# Editing a nanobody against RNA polymerase subunit Rpo6

The target was DNA-directed RNA polymerase subunit Rpo6 from Thermoprotei, or possibly one domain of it: MKDNIISHIKKAEVRYGPLRLTRYEKARIIAARALQLDLGAIPLIDVSKLPKDPVEIAKEELRSGVLPFTLIRRLPNGNEEMIPVAKLIELEKKLFGFVEF

Starting nanobody, numbered sequentially rather than by an antibody scheme: QVQLVETGGGSVQAGDSLTLSCAASERISSFDRMGWYRQVPGKEREPVAALDRNGRPINYADSVEGRFTISRDNAKNTMYLRMSSLKPEDTAVYYCAAIEDLGGGSGIAYWGQGTQVTVSS

A model of the two together, with the target as the first chain:
């Protein structure tokens, strides 16, 4: 059952918060990465067939699971969980079949 | 691109002192938080100490409180971790981190390559 799989993943990979990036987290990551790209960062994907829009490039970098960022989630009790952004994208694809924006 | 370079690691004896440095490619005062983390092989990376955007210490791990001091020098664009009274339990790879807040309790960490600290008894 999905509940047993989710419980196992939470024990092993993601202890607090949801098993995917929230829409808010996605929007803020895309904005931060788009700014890096606008300032001259080298894209991590092939952009030859993408619009030259840093936001669209950042969105595809995120969807592709290539961003080397670590998400820190701070809980009200002061505890932190550090999760690779690529891992949350991987989990979202496995659990839902696509990355929702 | 944010680049962070840790230096100052090495092998020392229990009771010794060691100071780690983290040089940044961008102004360190522009990040919402900076800190030191450490990792023992096979374990998760854990926080050691952190500075807020004003350079004030905001967290020390219980295991290092009173022994470690975090600071920064904005003119040198460098963050430091002074480690005194080192114990074998402090043996780890130490990572410098710069953190941008995303809001809602989330942040993005940028990491250095790490520097090894080994404390022999």
């Amino acid at each position: 059952m999905k509940d047993n799989i989710i419980s196992h993943i939470k024990k092993a990979e993601v202890r607090y918060g949801p098993l995917r990036l929230t829409r808010y987290e996605k929007a803020r990551i895309i904005a931060a990465r788009a700014l890096q790209l606008d300032l001259g960062a080298i894209p991590l994907i092939d952009v030859s067939k993408l619009p030259k829009d840093p936001v669209e490039i950042a969105k595809e970098e995120l969807r592709s699971g290539v961003l080397p960022f670590t998400l820190i989630r701070r809980l009200p009790n002061g505890n932190e969980e550090m999760i690779p952004v690529a891992k949350l994208i991987e989990l979202e694809k496995k659990l839902f079949g696509f990355v929702e924006f | 691109q944010v680049q962070l370079v840790e230096t100052g690691g090495g092998s020392v004896q229990a009771g010794d002192s060691l100071t780690l440095s983290c040089a940044a490619s961008e102004r360190i005062s522009s990040f919402d938080r900076m800190g030191w983390y450490r990792q023992v092989p096979g374990k998760e990376r854990e926080p050691v100490a952190a500075l807020d955007r004003n350079g004030r210490p905001i967290n020390y791990a219980d295991s290092v409180e009173g022994r470690f001091t975090i600071s920064r020098d904005n003119a040198k664009n460098t963050m430091y971790l002074r480690m005194s009274s080192l114990k074998p339990e402090d043996t780890a790879v130490y990572y410098c981190a710069a953190i941008e807040d995303l809001g809602g309790g989330s942040g993005i960490a940028y990491w250095g390559q790490g520097t090894q600290v080994t404390v022999s008894s």

All structures and changes in binding below came from computation, not experiment.

## S106I

The CDR3 edit S106I was predicted to improve binding greatly. Serine had hydrogen-bonded to E25 on a target helix, whereas isoleucine packed against target E25 and R28. Charged side chains have nonpolar stems, and covering these was probably worth more than an exposed hydrogen bond. Binder L102 lost its backbone hydrogen bond to target Y24, and binder I108 its contact with target I29. This variant became the parent sequence.

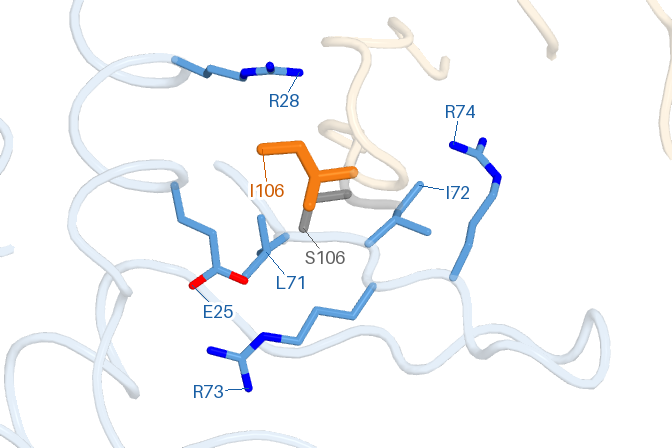
S106I near target E25, R28 and L71 to R74, with the old side chain gray, the new one orange and target residues blue. Each close-up shows one of several predicted models, with close polar atoms joined by dashes; a bond that most other predictions lack is treated as absent in the text.

## R33F and I108V

With R33F in CDR1 and I108V in CDR3, predicted binding was much weaker. Binder R33 had formed a salt bridge with target E80, despite lying near the like charge of target R74, and I108 had packed against target F69. Phenylalanine cannot form that bridge and valine has less reach, but no reliable complex was modelled to show which mattered. The parent sequence stayed.

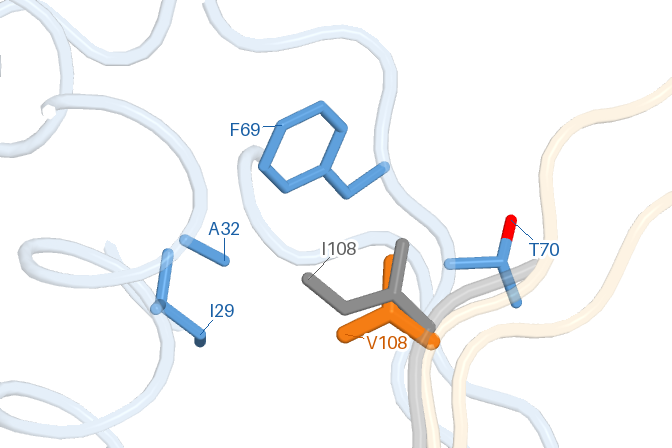
I108V beside target I29, A32, F69 and T70.

## E100M and I106W

The CDR3 pair E100M and I106W was predicted to impair binding severely and was discarded. E100 had only grazed target A32 and Q36, while I106 had rested on target E25 and R28. Tryptophan may have been too bulky there, although the variant's placement was too uncertain to confirm this or to clear the methionine.

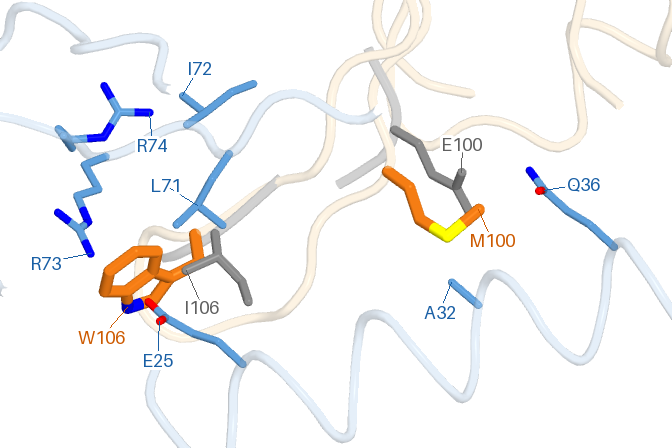
I106W and E100M with target E25, A32, Q36 and L71 to R74.

## I106L

I106L left predicted binding essentially unchanged. Leucine kept the packing against target E25, exchanged R28 for Y24 and added a backbone hydrogen bond to target R74. The site therefore seemed to accept either branched hydrophobic residue of this size. The parent sequence kept isoleucine.

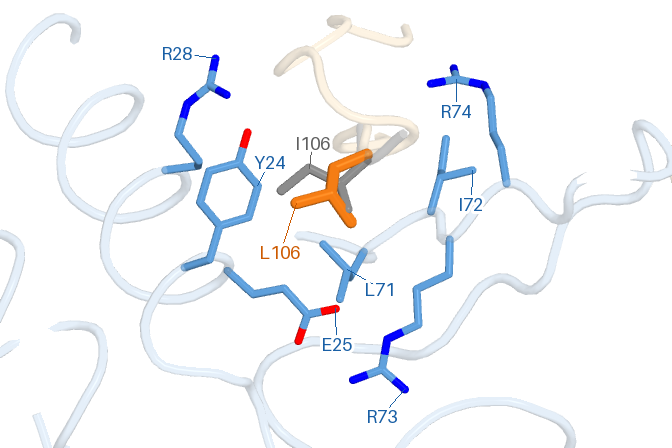
I106L among target Y24, E25, R28 and L71 to R74.

## R33N and G107Y

Combining R33N with the CDR3 edit G107Y made predicted binding far weaker. Tyrosine preserved glycine's backbone hydrogen bond with I72 on a target strand and added packing against target I72 and R74. However, N33 made no stable contact, so the salt bridge to target E80 vanished. Binder D101 also lost its salt bridge to target R74, and binder A109 its packing on I72. The lost charge pairs may have outweighed the ring's contribution. Neither edit was kept.

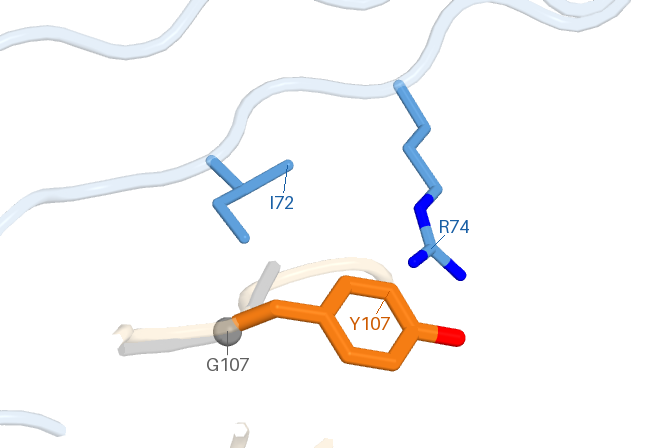
G107Y next to target I72 and R74.

## I106M and G107D

A large drop in predicted binding followed I106M and G107D, and both were set aside. Methionine packed against target Y24, E25 and L71 but left R28. Aspartate kept the backbone bond with target I72, packed against it and formed a salt bridge with target R74. It also sat near the negative target E80, whose bridge to binder R33 disappeared. A charge that suited one target residue may thus have disturbed its neighbor, though methionine could share the blame.

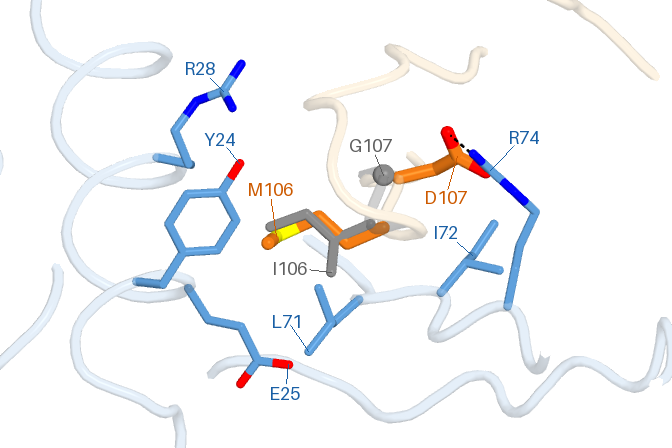
I106M and G107D with target Y24, E25, R28, L71, I72 and R74.

## E100D and G103Y

E100D and G103Y, both in CDR3, were predicted to impair binding. The shorter D100 lost glutamate's faint contact with target A32 and Q36. Tyrosine packed against target R28, which glycine had only brushed, but binder L102 lost its backbone bond to R28 and I106 its packing there. The ring may have displaced useful contacts. Binder I108 regained target I29, while framework E44 lost its salt bridge to target R15. The variant was dropped.

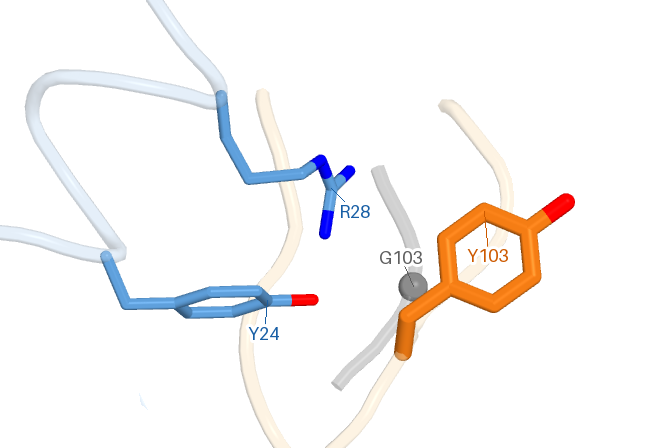
G103Y beside target Y24 and R28.

## G105D and I108L

Predicted binding was stronger with the CDR3 edits G105D and I108L. Aspartate simply maintained glycine's backbone hydrogen bond with target R74. Leucine packed against both target I29 and F69, where the parent's isoleucine had reached only F69. Its shape may have suited this hydrophobic patch between helix and loop, although this variant could not separate the edits. Both entered the parent sequence.

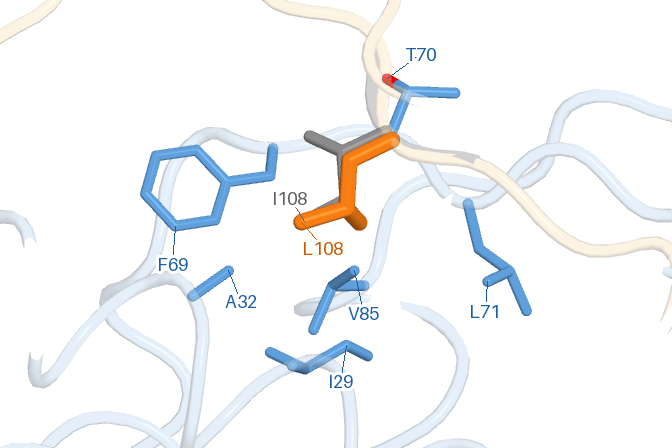
I108L among target I29, A32, F69, T70, L71 and V85.

## L102Y and D105H

L102Y and D105H in CDR3 weakened predicted binding and were not retained. Tyrosine still packed against target R28 but lacked leucine's backbone bond to it, while histidine kept the backbone bond with target R74. Binder G103 gained a backbone bond to target Y24, but binder I106, Y110 and Q1 lost contacts with target R28, Q36 and I42, respectively. These scattered losses suggested that the binder had shifted.

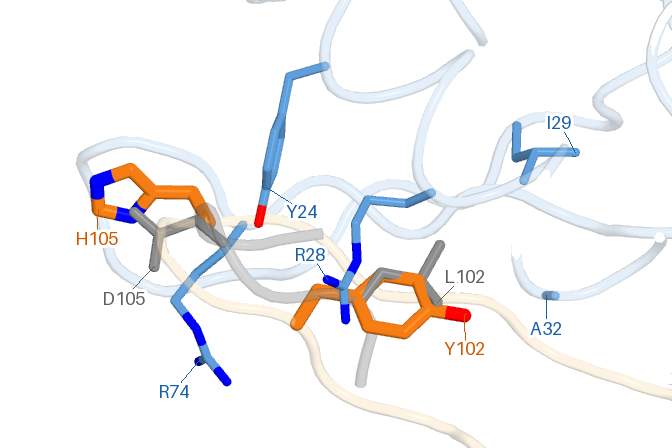
L102Y and D105H with target Y24, R28, I29, A32 and R74.

## G104R and G107F

Replacing CDR3 glycines through G104R and G107F was predicted to improve binding. G104 had made no stable contact, whereas arginine packed against target Y24. Phenylalanine kept the backbone bond with target I72 and packed against I72 and R74. Arginine and aromatic rings often pack well together, so either edit could have helped. Binder Q1, I106 and A109 gave up contacts with target I42, R28 and I72, respectively.

Tyrosine at 107 had made similar contacts, suggesting that its earlier decline owed more to the accompanying R33N. The new variant became the parent sequence.

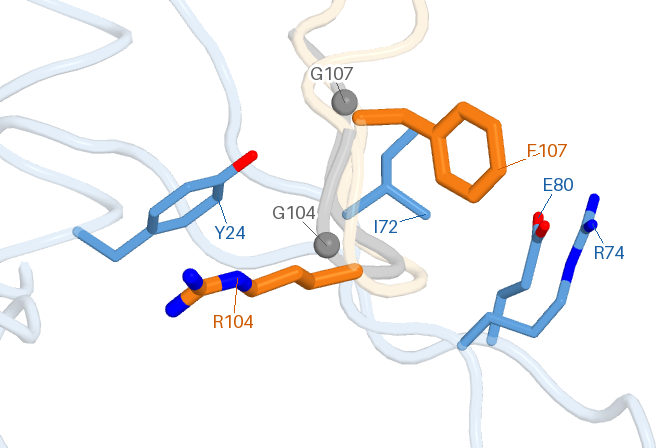
G107F and G104R with target Y24, I72, R74 and E80.

## L102R and I106G

After L102R and I106G, predicted binding was far weaker, with no dependable model of the complex. In the parent sequence, L102 packed against target R28 and made backbone bonds to Y24 and R28, while I106 packed against target Y24, E25 and R73. Arginine could have been repelled by R28, and glycine offered no side chain to pack. Both edits were rejected.

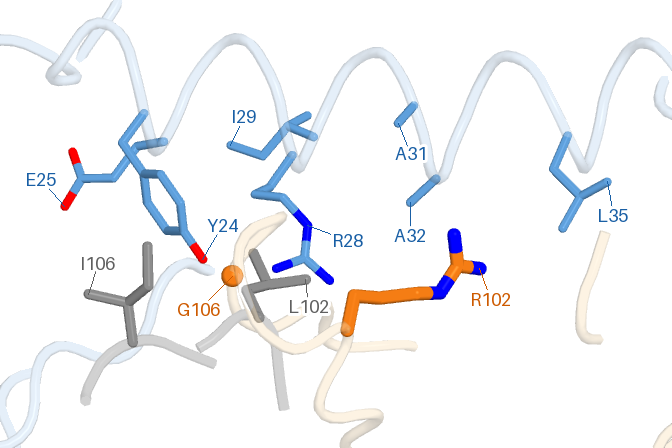
I106G and L102R, laid onto the parent sequence's pose, near target Y24, E25, R28, I29, A32 and L35.

## F107M and Y110H

The CDR3 edits F107M and Y110H were predicted to impair binding. Methionine retained the backbone bond and packing with target I72 but lost R74. Histidine kept tyrosine's contact with target F69 and added a hydrogen bond to target Q36, while binder Q1 lost its packing on target A41. The new bond apparently did not make up for the reduced packing, and the parent sequence stayed.

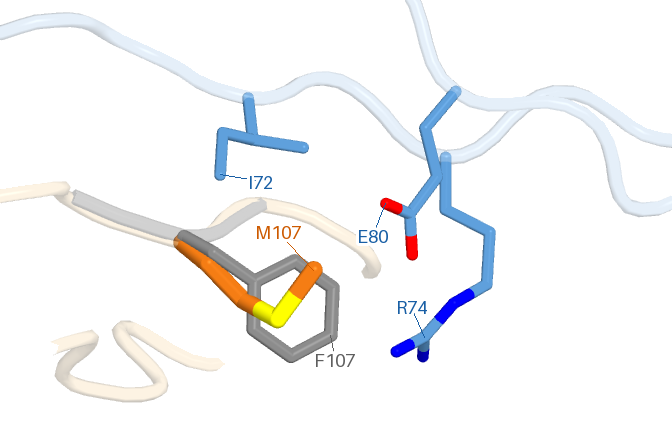
F107M near target I72, R74 and E80.

## R104A and L108Y

R104A with L108Y sharply weakened predicted binding, and neither was adopted. Alanine removed the long side chain that had lain against target Y24. Tyrosine put a larger, more polar group where leucine had fitted against target I29 and F69. Lost packing and crowding were both plausible, but the variant could not be placed reliably on the target.

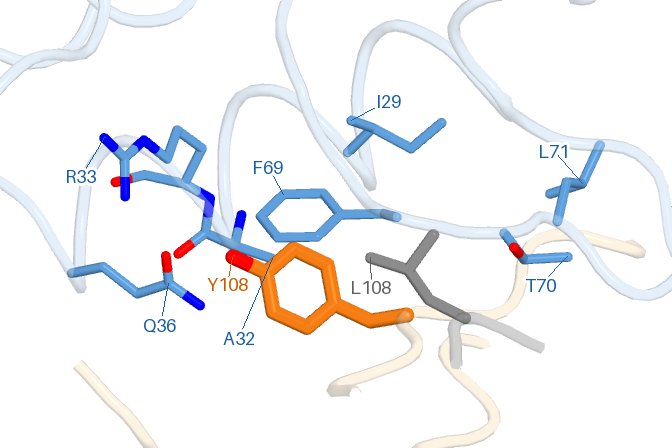
L108Y, laid onto the parent sequence's pose, among target I29, A32, R33, Q36 and F69 to L71.

## L108I

Restoring isoleucine with L108I made predicted binding weaker, so leucine stayed. Isoleucine still packed against target I29 and F69 and even added L71, so the contacts did not explain the decline. Its branching closer to the backbone may have fitted less comfortably. This isolated edit suggested that leucine had contributed to the earlier gain alongside G105D.

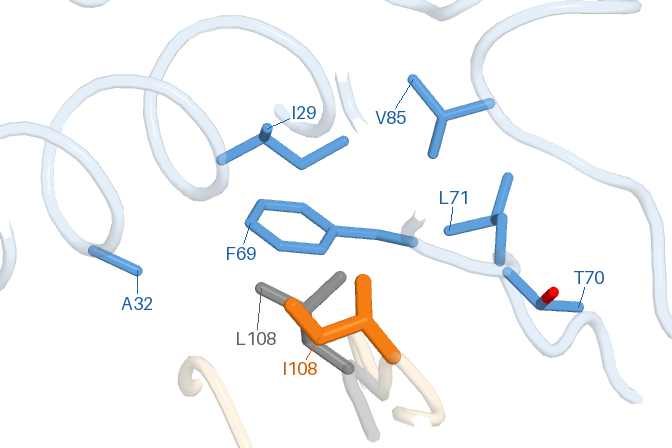
L108I with target I29, A32, F69, T70, L71 and V85.

## I99A and F107W

Predicted binding fell with I99A and F107W in CDR3. Isoleucine had packed against target I72, which alanine scarcely reached. Tryptophan reproduced phenylalanine's contacts with target I72 and R74, and binder A109 gained packing on target T70. Poorer coverage of I72 was the most visible cost, though the larger ring may also have mattered. The variant was not carried forward.

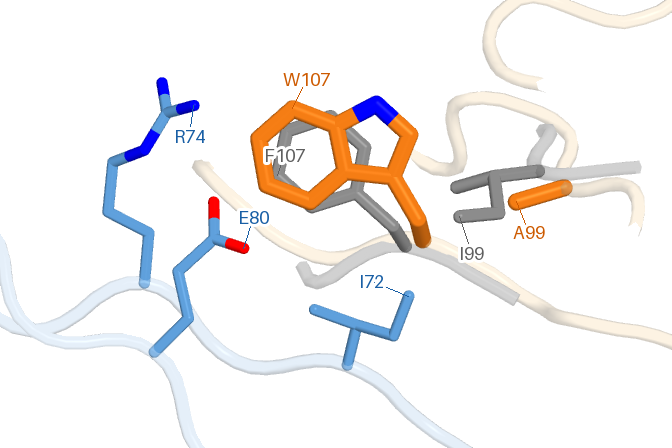
F107W and I99A near target I72, R74 and E80.

## I99L and F107M

The pairing of I99L and F107M was predicted to impair binding and was discarded. Leucine only skimmed target I72, unlike isoleucine. Methionine kept the backbone bond with I72 but lost phenylalanine's packing on both I72 and R74. Although still hydrophobic, these side chains seemed to have the wrong shapes to cover the target strand.

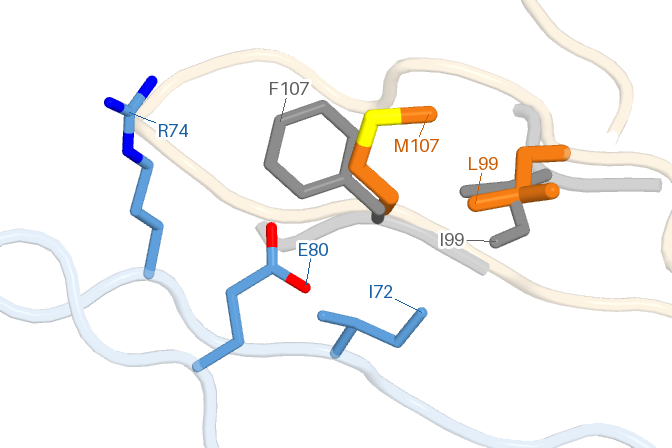
F107M and I99L beside target I72, R74 and E80.

## I106H and A109Q

With the CDR3 edits I106H and A109Q, predicted binding was weaker. Histidine hydrogen-bonded to and packed against target E25 but lost Y24 and R73, echoing serine's polar contact at this position. Glutamine kept alanine's backbone bond with target T70 and added packing on T70 and I72. It may have crowded the framework, since binder Y37 lost its packing on target M82, and binder W111 on T70 and M82. The parent sequence was retained.

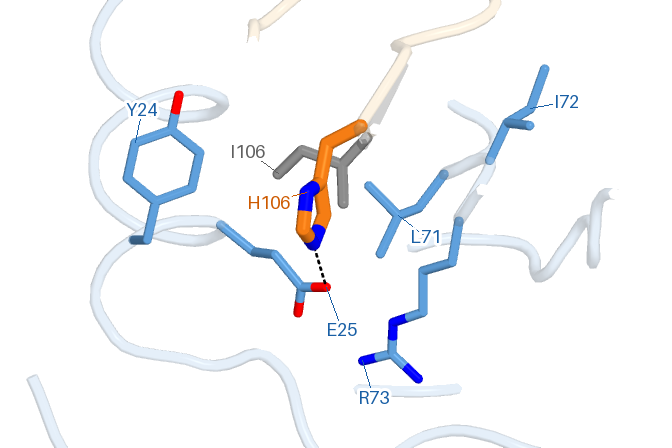
I106H among target Y24, E25, L71, I72 and R73.

## G103R and F107W

G103R and F107W were predicted to impair binding greatly and were not kept. Glycine had lightly touched target Y24 and R28; arginine packed against target E25 and formed a salt bridge with it. Tryptophan matched phenylalanine's contacts. Binder D101 gained a backbone bond to target R28, binder D105 gained a salt bridge to target R74, and binder R33 no longer sat close to R74. Yet binder R104 lost target Y24, and I106 lost E25. That packing may have been worth more than the new polar contacts.

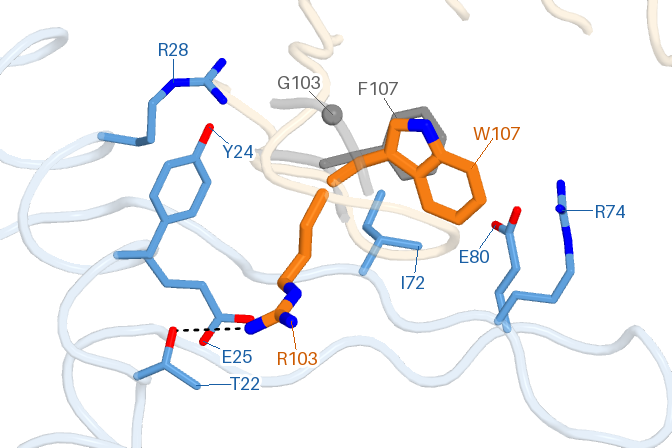
F107W and G103R with target Y24, E25, R28, I72, R74 and E80.

## The resulting design

The best design carried G104R, G105D, S106I, G107F and I108L. Its predicted binding was far stronger than the starting nanobody's, and its interface was modelled with confidence.

Final sequence: QVQLVETGGGSVQAGDSLTLSCAASERISSFDRMGWYRQVPGKEREPVAALDRNGRPINYADSVEGRFTISRDNAKNTMYLRMSSLKPEDTAVYYCAAIEDLGRDIFLAYWGQGTQVTVSS

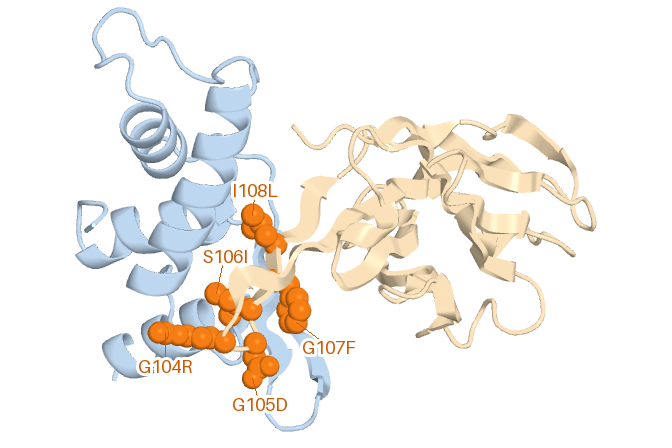
The final complex, with the target pale blue, the binder pale orange and side chains that differ from the start as orange spheres.

## What the predictions favor against Rpo6

The predictions favored a CDR3 that ran along the target strand, with binder positions 105, 107 and 109 making backbone hydrogen bonds to target R74, I72 and T70. The side chains between them reached the target helix. Position 106 suited isoleucine or leucine against target Y24 and E25, and position 108 preferred leucine to isoleucine against target I29 and F69. These preferences had the firmest support, coming from single edits.

Paired edits pointed, less certainly, to binder F107 over target I72 and R74, R104 against target Y24, I99 against target I72 and L102 against target R28. They also favored keeping the salt bridge from binder R33 to target E80, and small residues at 103 and 109. Binder Y110 on target F69, with framework Y37 and W111 on target M82, completed the core of the interface.

The modelled results argued against polar residues at 106, large departures in size at 106 or 108, and an acidic residue at 107 near target E80. New hydrogen bonds and salt bridges repeatedly failed to improve predicted binding when established contacts were lost with them.